The target was thiamine diphosphokinase from Bacillota.

Target sequence: MKPAVLVTPLSQEIPHVDNADYIGVDAGCLQILEQGFPLAFGVGDFDSMDPKMLEKLKQRASLTIHPVQKNETDSELALRLCQEKGYSPLILTGGLHGRIDHTIANIRLLMYRYENLILWETSQKMYCLCQGKHTIQNQYKHISFFAIEDSIITLEGFLYPLHQYDLKPDDILTVSNSILNKQAQITIDRGKVLCIESNVR

Starting nanobody (VHH) binder, numbered sequentially along the chain: QVQLVQSGGGLVQAGGSLRLSCAASVRNFISLIFGWYRQAPGKQRELVADIIGKVNAYYADSGKGRFTISRDNAKNTVYLQMNRLKPEDTAVYYCHAEDLRNGDDPAWGQGTQVTVSS

Structure prediction before any mutation:
């Protein structure tokens, strides 16, 4: 499946993802063009954008100009449209910046709505892992796991290993772990976990 | 305050080439959108090309395939390379800069005459 990189107005660095389309959310369209990426399409109401800038965007890409519904943000609309178009994974940049209530909303979309969503920033990323065995490459200083629902996990190759540990949603034992070598494995016998990789101290 | 100083231009035979330059005297050069406009006698000023960021260029039909806009962020300079020039390209060419995010009035260069003889 083709990845989608969704760029919001709060995005800073945009990751280079092979074979991905880049989708702009409101002013995020400008971020994509300014950083030298191709703009596949734009989404939002664009109501705070300078009309001259909007015309420049229309010259370069298709825009889905859509009034934001009461129960849906511009980011939610963009995610839904990308899911409907068959993109996977969905990589959202700028979703961890700004107001904390918006950040919590984006994390809840990741946890409960979009299993293929990655919230990405330069120094950290977060995503969900479902039942099964997962190999994680050693790319970040810290890695944390939180149960989205009651989970049974095994951590191998980590600084703090676990064996068939009963991880509850209120449990914070698995914060700030580290991968010892090139890679490590998490086995989820049951449940679903939120994974956060970070270089932030 | 953005100041734009143009150079290049002049008289050239049809089929020839010219390169226009526009030096910007500003610290926030990267945040600006640059463009080239032209105005022929008796006509309205029209967009020729503009560039967003380092590489995202748009070309009007009049110059598409013949003209190339570029920017050198280290030199705070924008260029228009014009190839296979036609008498219809005869005009005063203007460098243009605007800030996408604050809506200030755009800045214009002083204009450069390009004359293409048949």

All structures and binding outcomes described here were computational predictions, not measurements.

The first mutant carried I52V in CDR2, and its predicted affinity fell far below that of the starting design. Binder I52 had rested against target L33 and R60, whereas the mutant could not be placed reliably on the target. Valine is only one methyl group smaller, which suggested that the contact depended on the full reach of isoleucine.

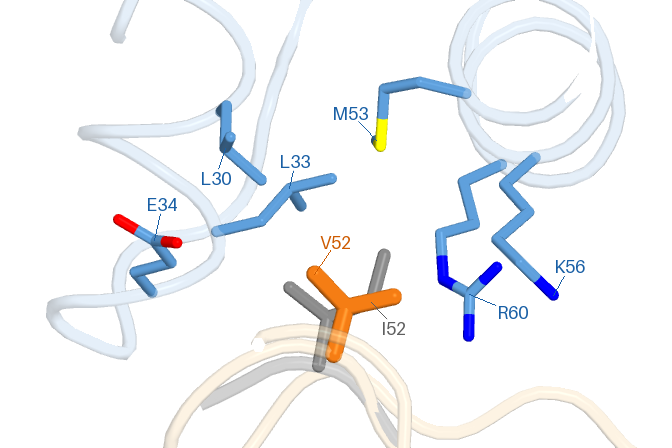
I52V overlaid on the earlier design's pose, with the old side chain in gray, the new one in orange and target L30, L33, E34, M53, K56 and R60 in blue. Throughout, dashed lines are the polar contacts of just the one model drawn; the text follows the consensus of the predictions, so the two can differ.

Y58E, also in CDR2, was expected to reduce affinity. The tyrosine had lain against target Q59, and no dependable complex emerged with glutamate. A charged carboxylate may have been a poor substitute for the broad face of an aromatic ring. The starting design was retained.

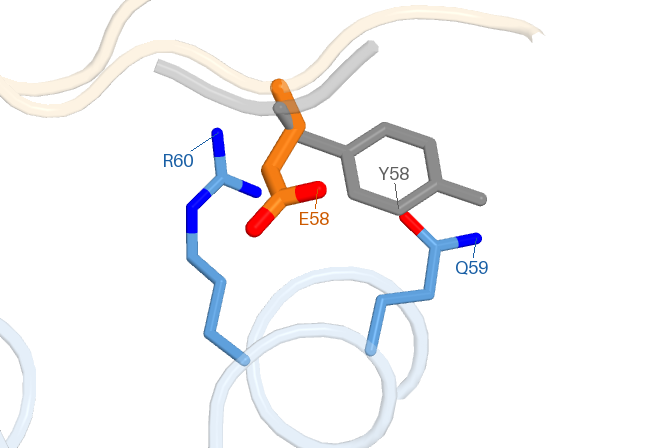
Y58E beside target Q59 and R60.

With R101W/G103T in CDR3, predicted affinity rose. Binder R101 had contacted target L30 and formed a salt bridge with E34. Tryptophan gave up the charge pair but hydrogen-bonded to target E34 and spread over the helical residues L30, Q31 and E34. Where glycine had made no consistent contact, binder T103 hydrogen-bonded to target D50 and sat against D50 and K52. Target E34 also gained a hydrogen bond from binder S31 and a contact with binder L100. Both new side chains combined packing with hydrogen bonding, a plausible match for this partly polar surface, although their contributions could not be separated. This mutant became the best design so far.

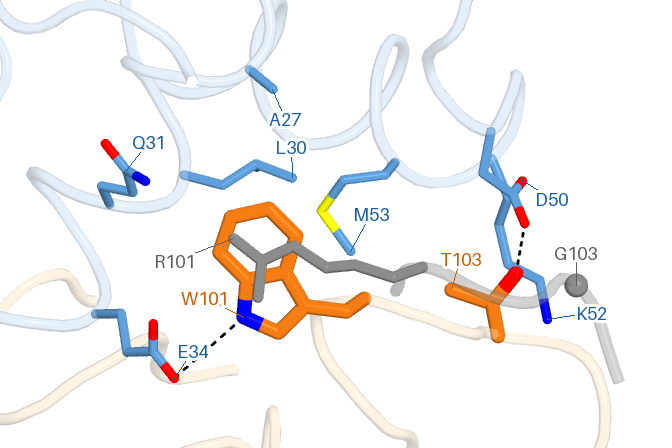
R101W/G103T with target A27, L30, Q31, E34, D50, K52 and M53.

Adding I30L/I51T/G53Y raised predicted affinity further. In CDR1, binder L30 settled against target E34, which isoleucine had only grazed. In CDR2, T51 lost a marginal contact with target R60, while Y53 reached the target loop at G36, replacing a glycine that had merely brushed target L33 and E34. The neighbouring binder K54 now hydrogen-bonded to the backbone of target G36 and lay along G36 and F37. Engagement of this loop may have outweighed the loss of the binder S31 hydrogen bond, the salt bridge from binder D50 to target K56, and the contact of binder I52 with target R60. All three mutations were carried forward.

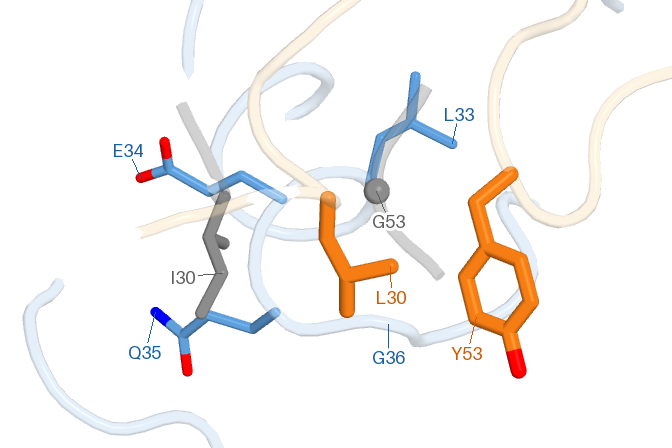
I30L and G53Y near target L33, E34, Q35 and G36.

L30M/E98F/T103L had much lower predicted affinity than the best design so far. Binder L30 had contacted target E34, and E98 in CDR3 had formed a salt bridge with target K56. Binder T103 had made hydrogen bonds to target D50, including one through the backbone, while touching D50, K52 and M53. The mutant's binding mode was uncertain, but neither a phenylalanine nor a leucine side chain can supply such polar interactions, which offered a likely explanation.

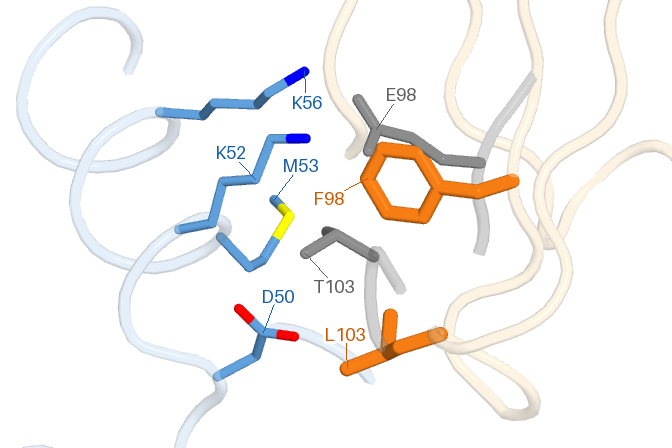
T103L and E98F superimposed on the earlier design's pose, with target D50, K52, M53 and K56.

Predicted affinity also dropped steeply with L30N/E98I. Asparagine kept only a glancing contact with target E34, and isoleucine lost the salt bridge to target K56 without finding another partner. Binder K54 lost its hydrogen bond to target G36 and its contacts with F37 and P38. Binder D50, I52 and Y58 regained their original interactions with target K56, R60 and Q59, respectively, but this apparently did not compensate.

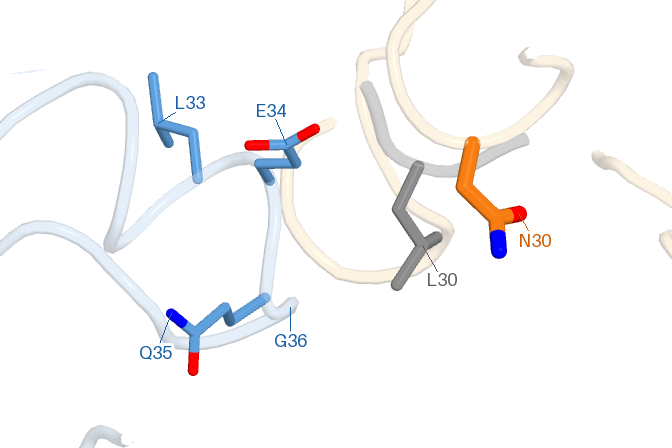
L30N alongside target L33, E34, Q35 and G36.

The mutant L30P/I52V/Y58D was expected to reduce affinity greatly. The three original binder residues had leaned on target E34, L33 and R60, respectively, and no credible arrangement was found after their replacement. I52V had already been unfavourable alone in the starting design. Proline may additionally have constrained CDR1, and aspartate removed a ring that could support the target arginine.

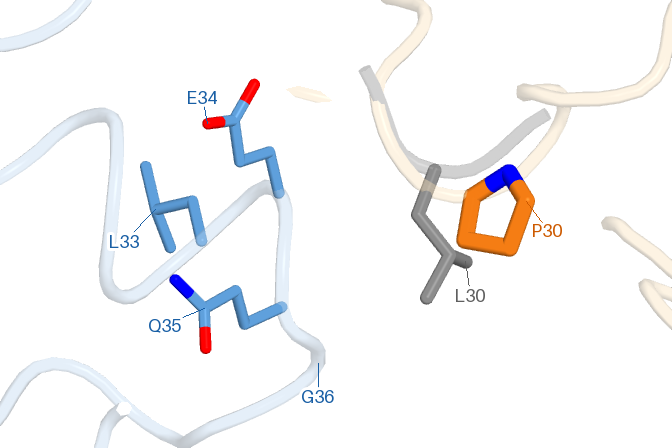
L30P laid onto the earlier design's pose, near target L33, E34, Q35 and G36.

For L30G/I33N/Y53L, predicted affinity was far lower. Glycine abandoned the contact with target E34. In CDR1, N33 only skimmed target M53, where isoleucine had lightly touched M53 and K56, and binder L53 contacted target L33 in place of G36. Binder I52 shifted from target L33 to K56 and L57, V55 reached target A61, and K54 withdrew from target F37 and P38. The pattern suggested that CDR2 had slid away from the target loop.

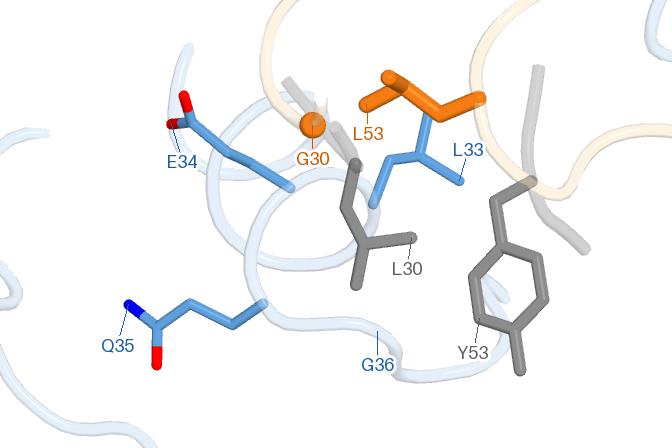
Y53L and L30G with target L33, E34, Q35 and G36.

I52V alone, now made in the best design so far, again caused a large fall in predicted affinity. Isoleucine had contacted target L33 in this background, and with valine the nanobody had no well-defined position. The same result in two backgrounds strengthened the inference that the longer side chain was needed to meet the target helix.

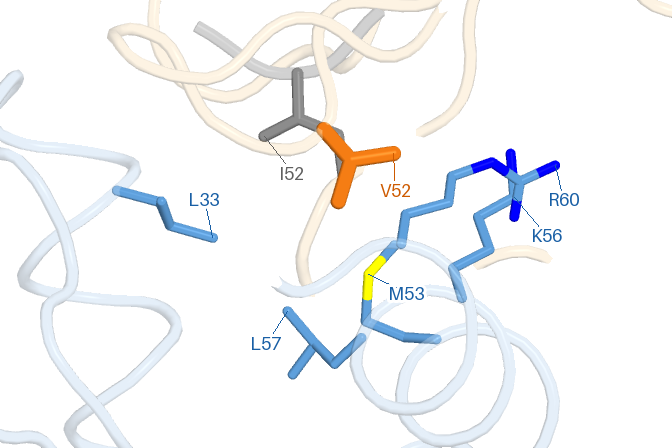
I52V among target L33, M53, K56, L57 and R60.

I33H/Y58V/E98N lowered predicted affinity substantially. Binder H33 made fuller contact with target M53 and K56 than isoleucine had and hydrogen-bonded to K56, while V58 preserved contact with target R60. Binder N28 and S31 also gained interactions with target E34. However, neutral N98 scarcely reached target K56, K54 lost its hydrogen bond to target G36, and W101 no longer lay against target E34. The added contacts seemed to be worth less than the salt bridge and other interactions that disappeared.

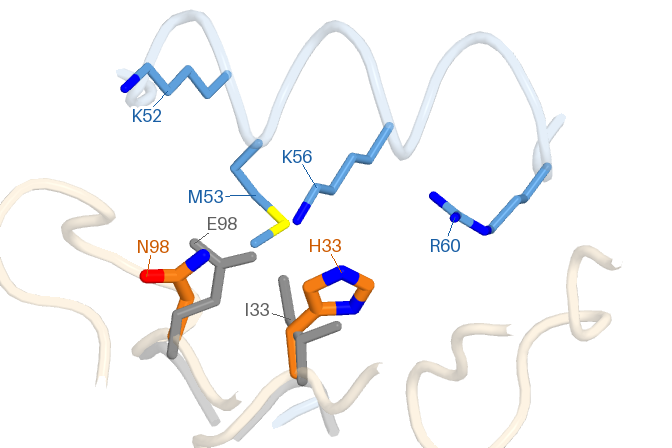
I33H and E98N facing target K52, M53, K56 and R60.

Y53N/T103Y was likewise expected to reduce affinity sharply. Binder Y53 had covered target G36, and T103 had fitted against target D50, K52 and M53. The mutant gave no trustworthy complex to inspect. Although tyrosine retains a hydroxyl group, it holds it much farther from the backbone than threonine does, and probably could not reproduce the hydrogen bonding to target D50.

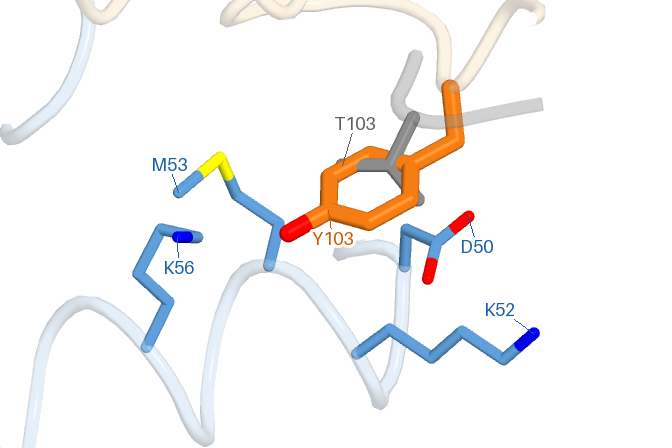
T103Y next to target D50, K52, M53 and K56.

Predicted affinity fell heavily with V55F/Y58E/E98D. Binder V55 had touched target L33 and R60, Y58 had rested on R60, and E98 had paired with target K56. The new contacts could not be assigned with confidence. Phenylalanine may have crowded the valine site, and aspartate kept the charge of glutamate with less reach. Y58E had also been unfavourable on its own, so a nearby target arginine did not appear sufficient reason to put an acid there.

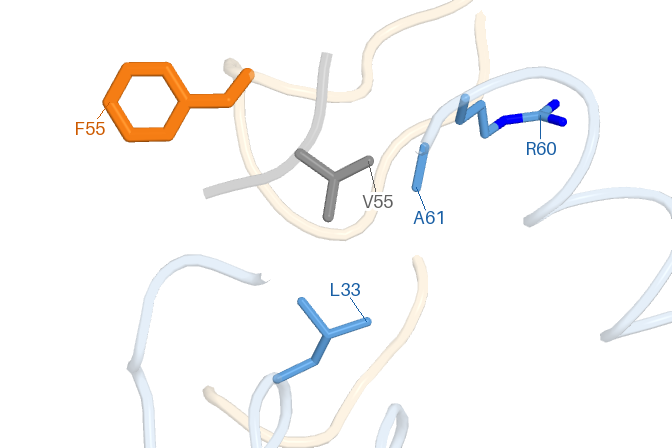
V55F placed on the earlier design's pose, with target L33, R60 and A61.

S31A/D104A/P106E was expected to enhance affinity. In CDR1, A31 remained at the fringe of target E34, as serine had been, and in CDR3 neither proline nor glutamate at position 106 made a lasting target contact. Binder D104 had been close to the similarly charged target D50, whereas alanine touched it lightly with no charge. Relief of this repulsion was a reasonable explanation, though no mutant isolated it. Binder I52 lost its contact with target L33 in this model. The triple mutant became the best design so far.

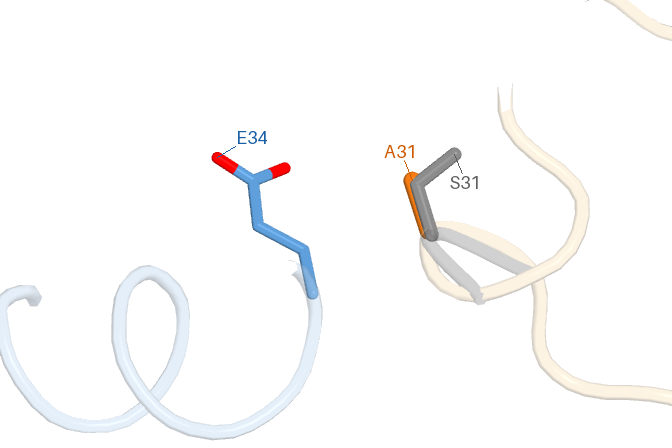
S31A beside target E34.

Predicted affinity was higher again with I33V in CDR1. Both isoleucine and valine sat against target M53, so the contacts did not explain the gain. The mutation preserved a branched, nonpolar side chain opposite the methionine while trimming its size, and it was carried forward.

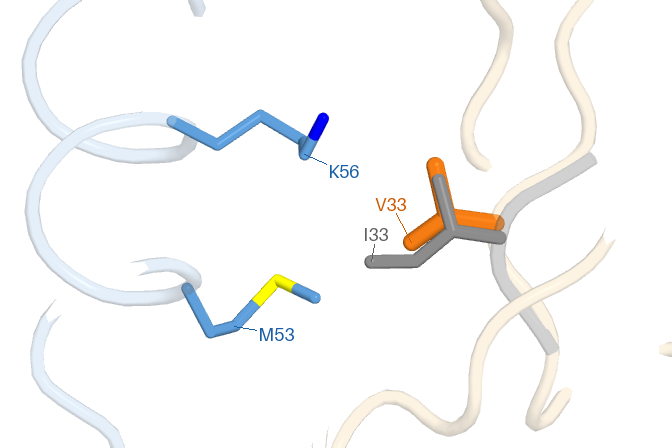
I33V with target M53 and K56.

T51I/K54T brought a large decrease in predicted affinity. Binder T51, here returned to its original isoleucine, had made no stable target contact. K54, by contrast, had hydrogen-bonded to the backbone of target G36 and extended along G36, F37 and P38. The mutant's placement was unresolved, but a short, branched threonine would be unlikely to span the loop as lysine had. An indirect effect of position 51 remained possible.

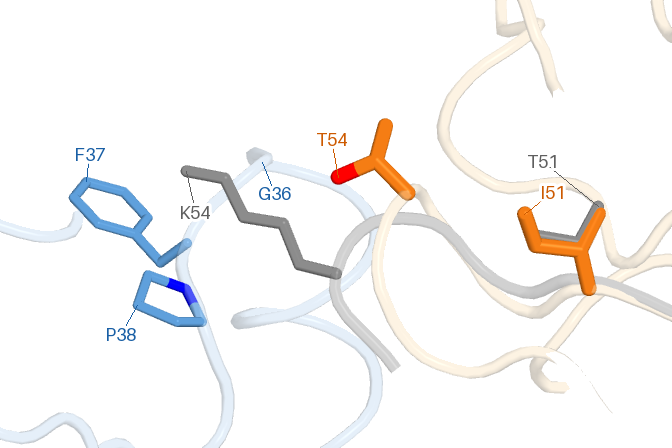
K54T and T51I overlaid on the earlier design's pose, by target G36, F37 and P38.

With L30N/Y53N/E98I, predicted affinity was far below that of the best design so far. Binder L30 and Y53 had contacted target E34 and G36, respectively, and E98 had both touched target M53 and paired with K56. No reliable binding mode remained. The result agreed with that of L30N/E98I, and loss of the salt bridge together with peripheral packing was a plausible cause.

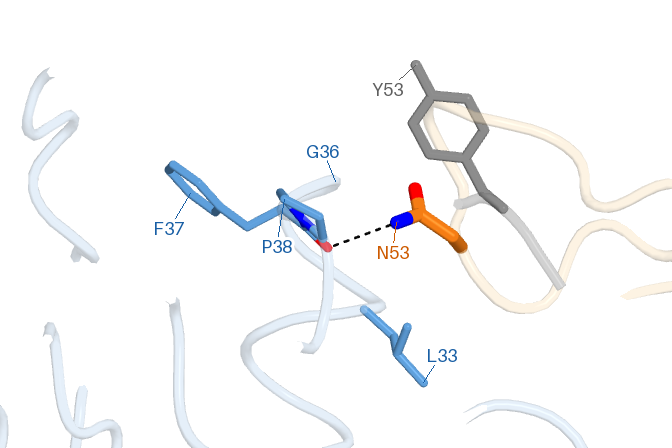
Y53N near target L33, G36, F37 and P38.

F29Y/Y53N/L100I lowered predicted affinity. Neither aromatic residue at CDR1 position 29 engaged the target consistently. Binder N53 contacted target L33 instead of G36, as leucine had done earlier, and K54 lost both its hydrogen bond and its packing at G36. In CDR3, I100 kept the contacts of leucine with target L30 and M53 but not with E34. These changes suggested that tyrosine at binder position 53 helped to hold its neighbour on the target loop.

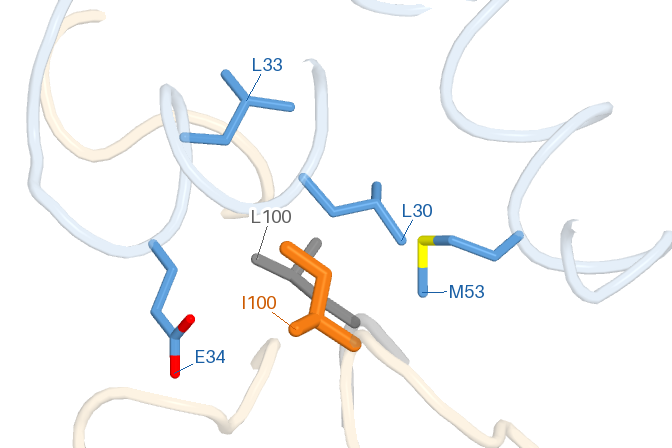
L100I among target L30, L33, E34 and M53.

A31H/T103Y was expected to reduce affinity markedly. Binder A31 had made only faint contact with target E34, while T103 had hydrogen-bonded to target D50 and nestled against D50, K52 and M53. The mutant could not be positioned with any certainty. Every mutant with a larger residue in place of T103 had fared similarly, consistent with limited room at that site, although each also carried other mutations.

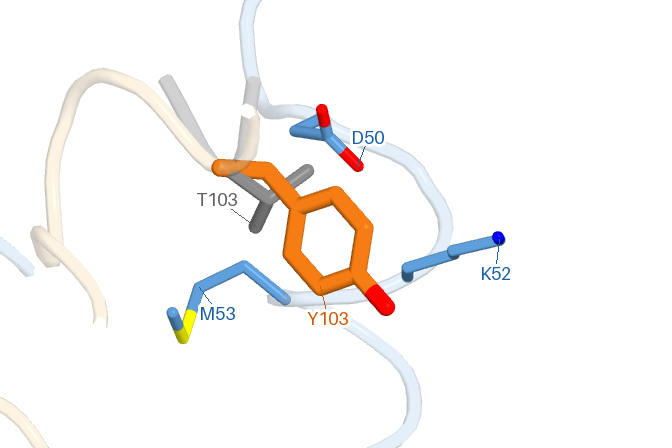
T103Y with target D50, K52 and M53.

The best design overall was the one obtained on adding I33V, and its predicted affinity was far higher than that of the starting nanobody. It carried I30L/S31A/I33V/I51T/G53Y/R101W/G103T/D104A/P106E, and its interface, in which binder I52 again contacted target L33, was modelled with confidence.

Final sequence: QVQLVQSGGGLVQAGGSLRLSCAASVRNFLALVFGWYRQAPGKQRELVADTIYKVNAYYADSGKGRFTISRDNAKNTVYLQMNRLKPEDTAVYYCHAEDLWNTADEAWGQGTQVTVSS

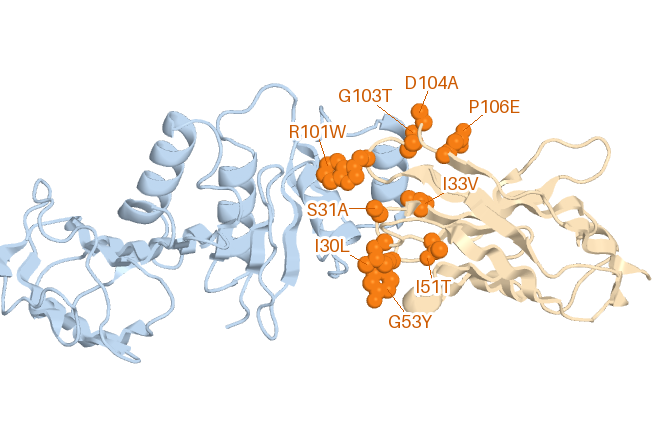
The whole final complex, with the target in pale blue, the binder in pale orange and the side chains that differ from the start as orange spheres.

Taken together, the predictions favoured a binder that covered the target's helical surface with nonpolar side chains and met the surrounding charges with suitable polar partners. In CDR3, this meant leucine at position 100 against target L30, E34 and M53, and a large aromatic residue able to hydrogen-bond, W101, over target A27, L30, Q31 and E34. It also meant a small hydroxyl-bearing residue, T103, at target D50, with a neutral residue at binder position 104. Acidic residues answered the target's basic patch, binder E98 pairing with K56 and binder D50 with K56 and R60. In CDR2, the favoured residues were I52 and V55 against target L33, an aromatic Y58 against target R60, and Y53 with the long K54 along the target loop from G36 to P38. In CDR1, they were leucine at position 30 against target E34 and a compact valine at position 33 against target M53.

The predictions disfavoured shortening binder I52 or making position 58 acidic. They also went against mutants that replaced binder L30, Y53, K54 or E98, or enlarged T103. Only the preferences at binder positions 33, 52 and 58 rested on single mutations; the others were inferred from combined mutations and modelled contacts.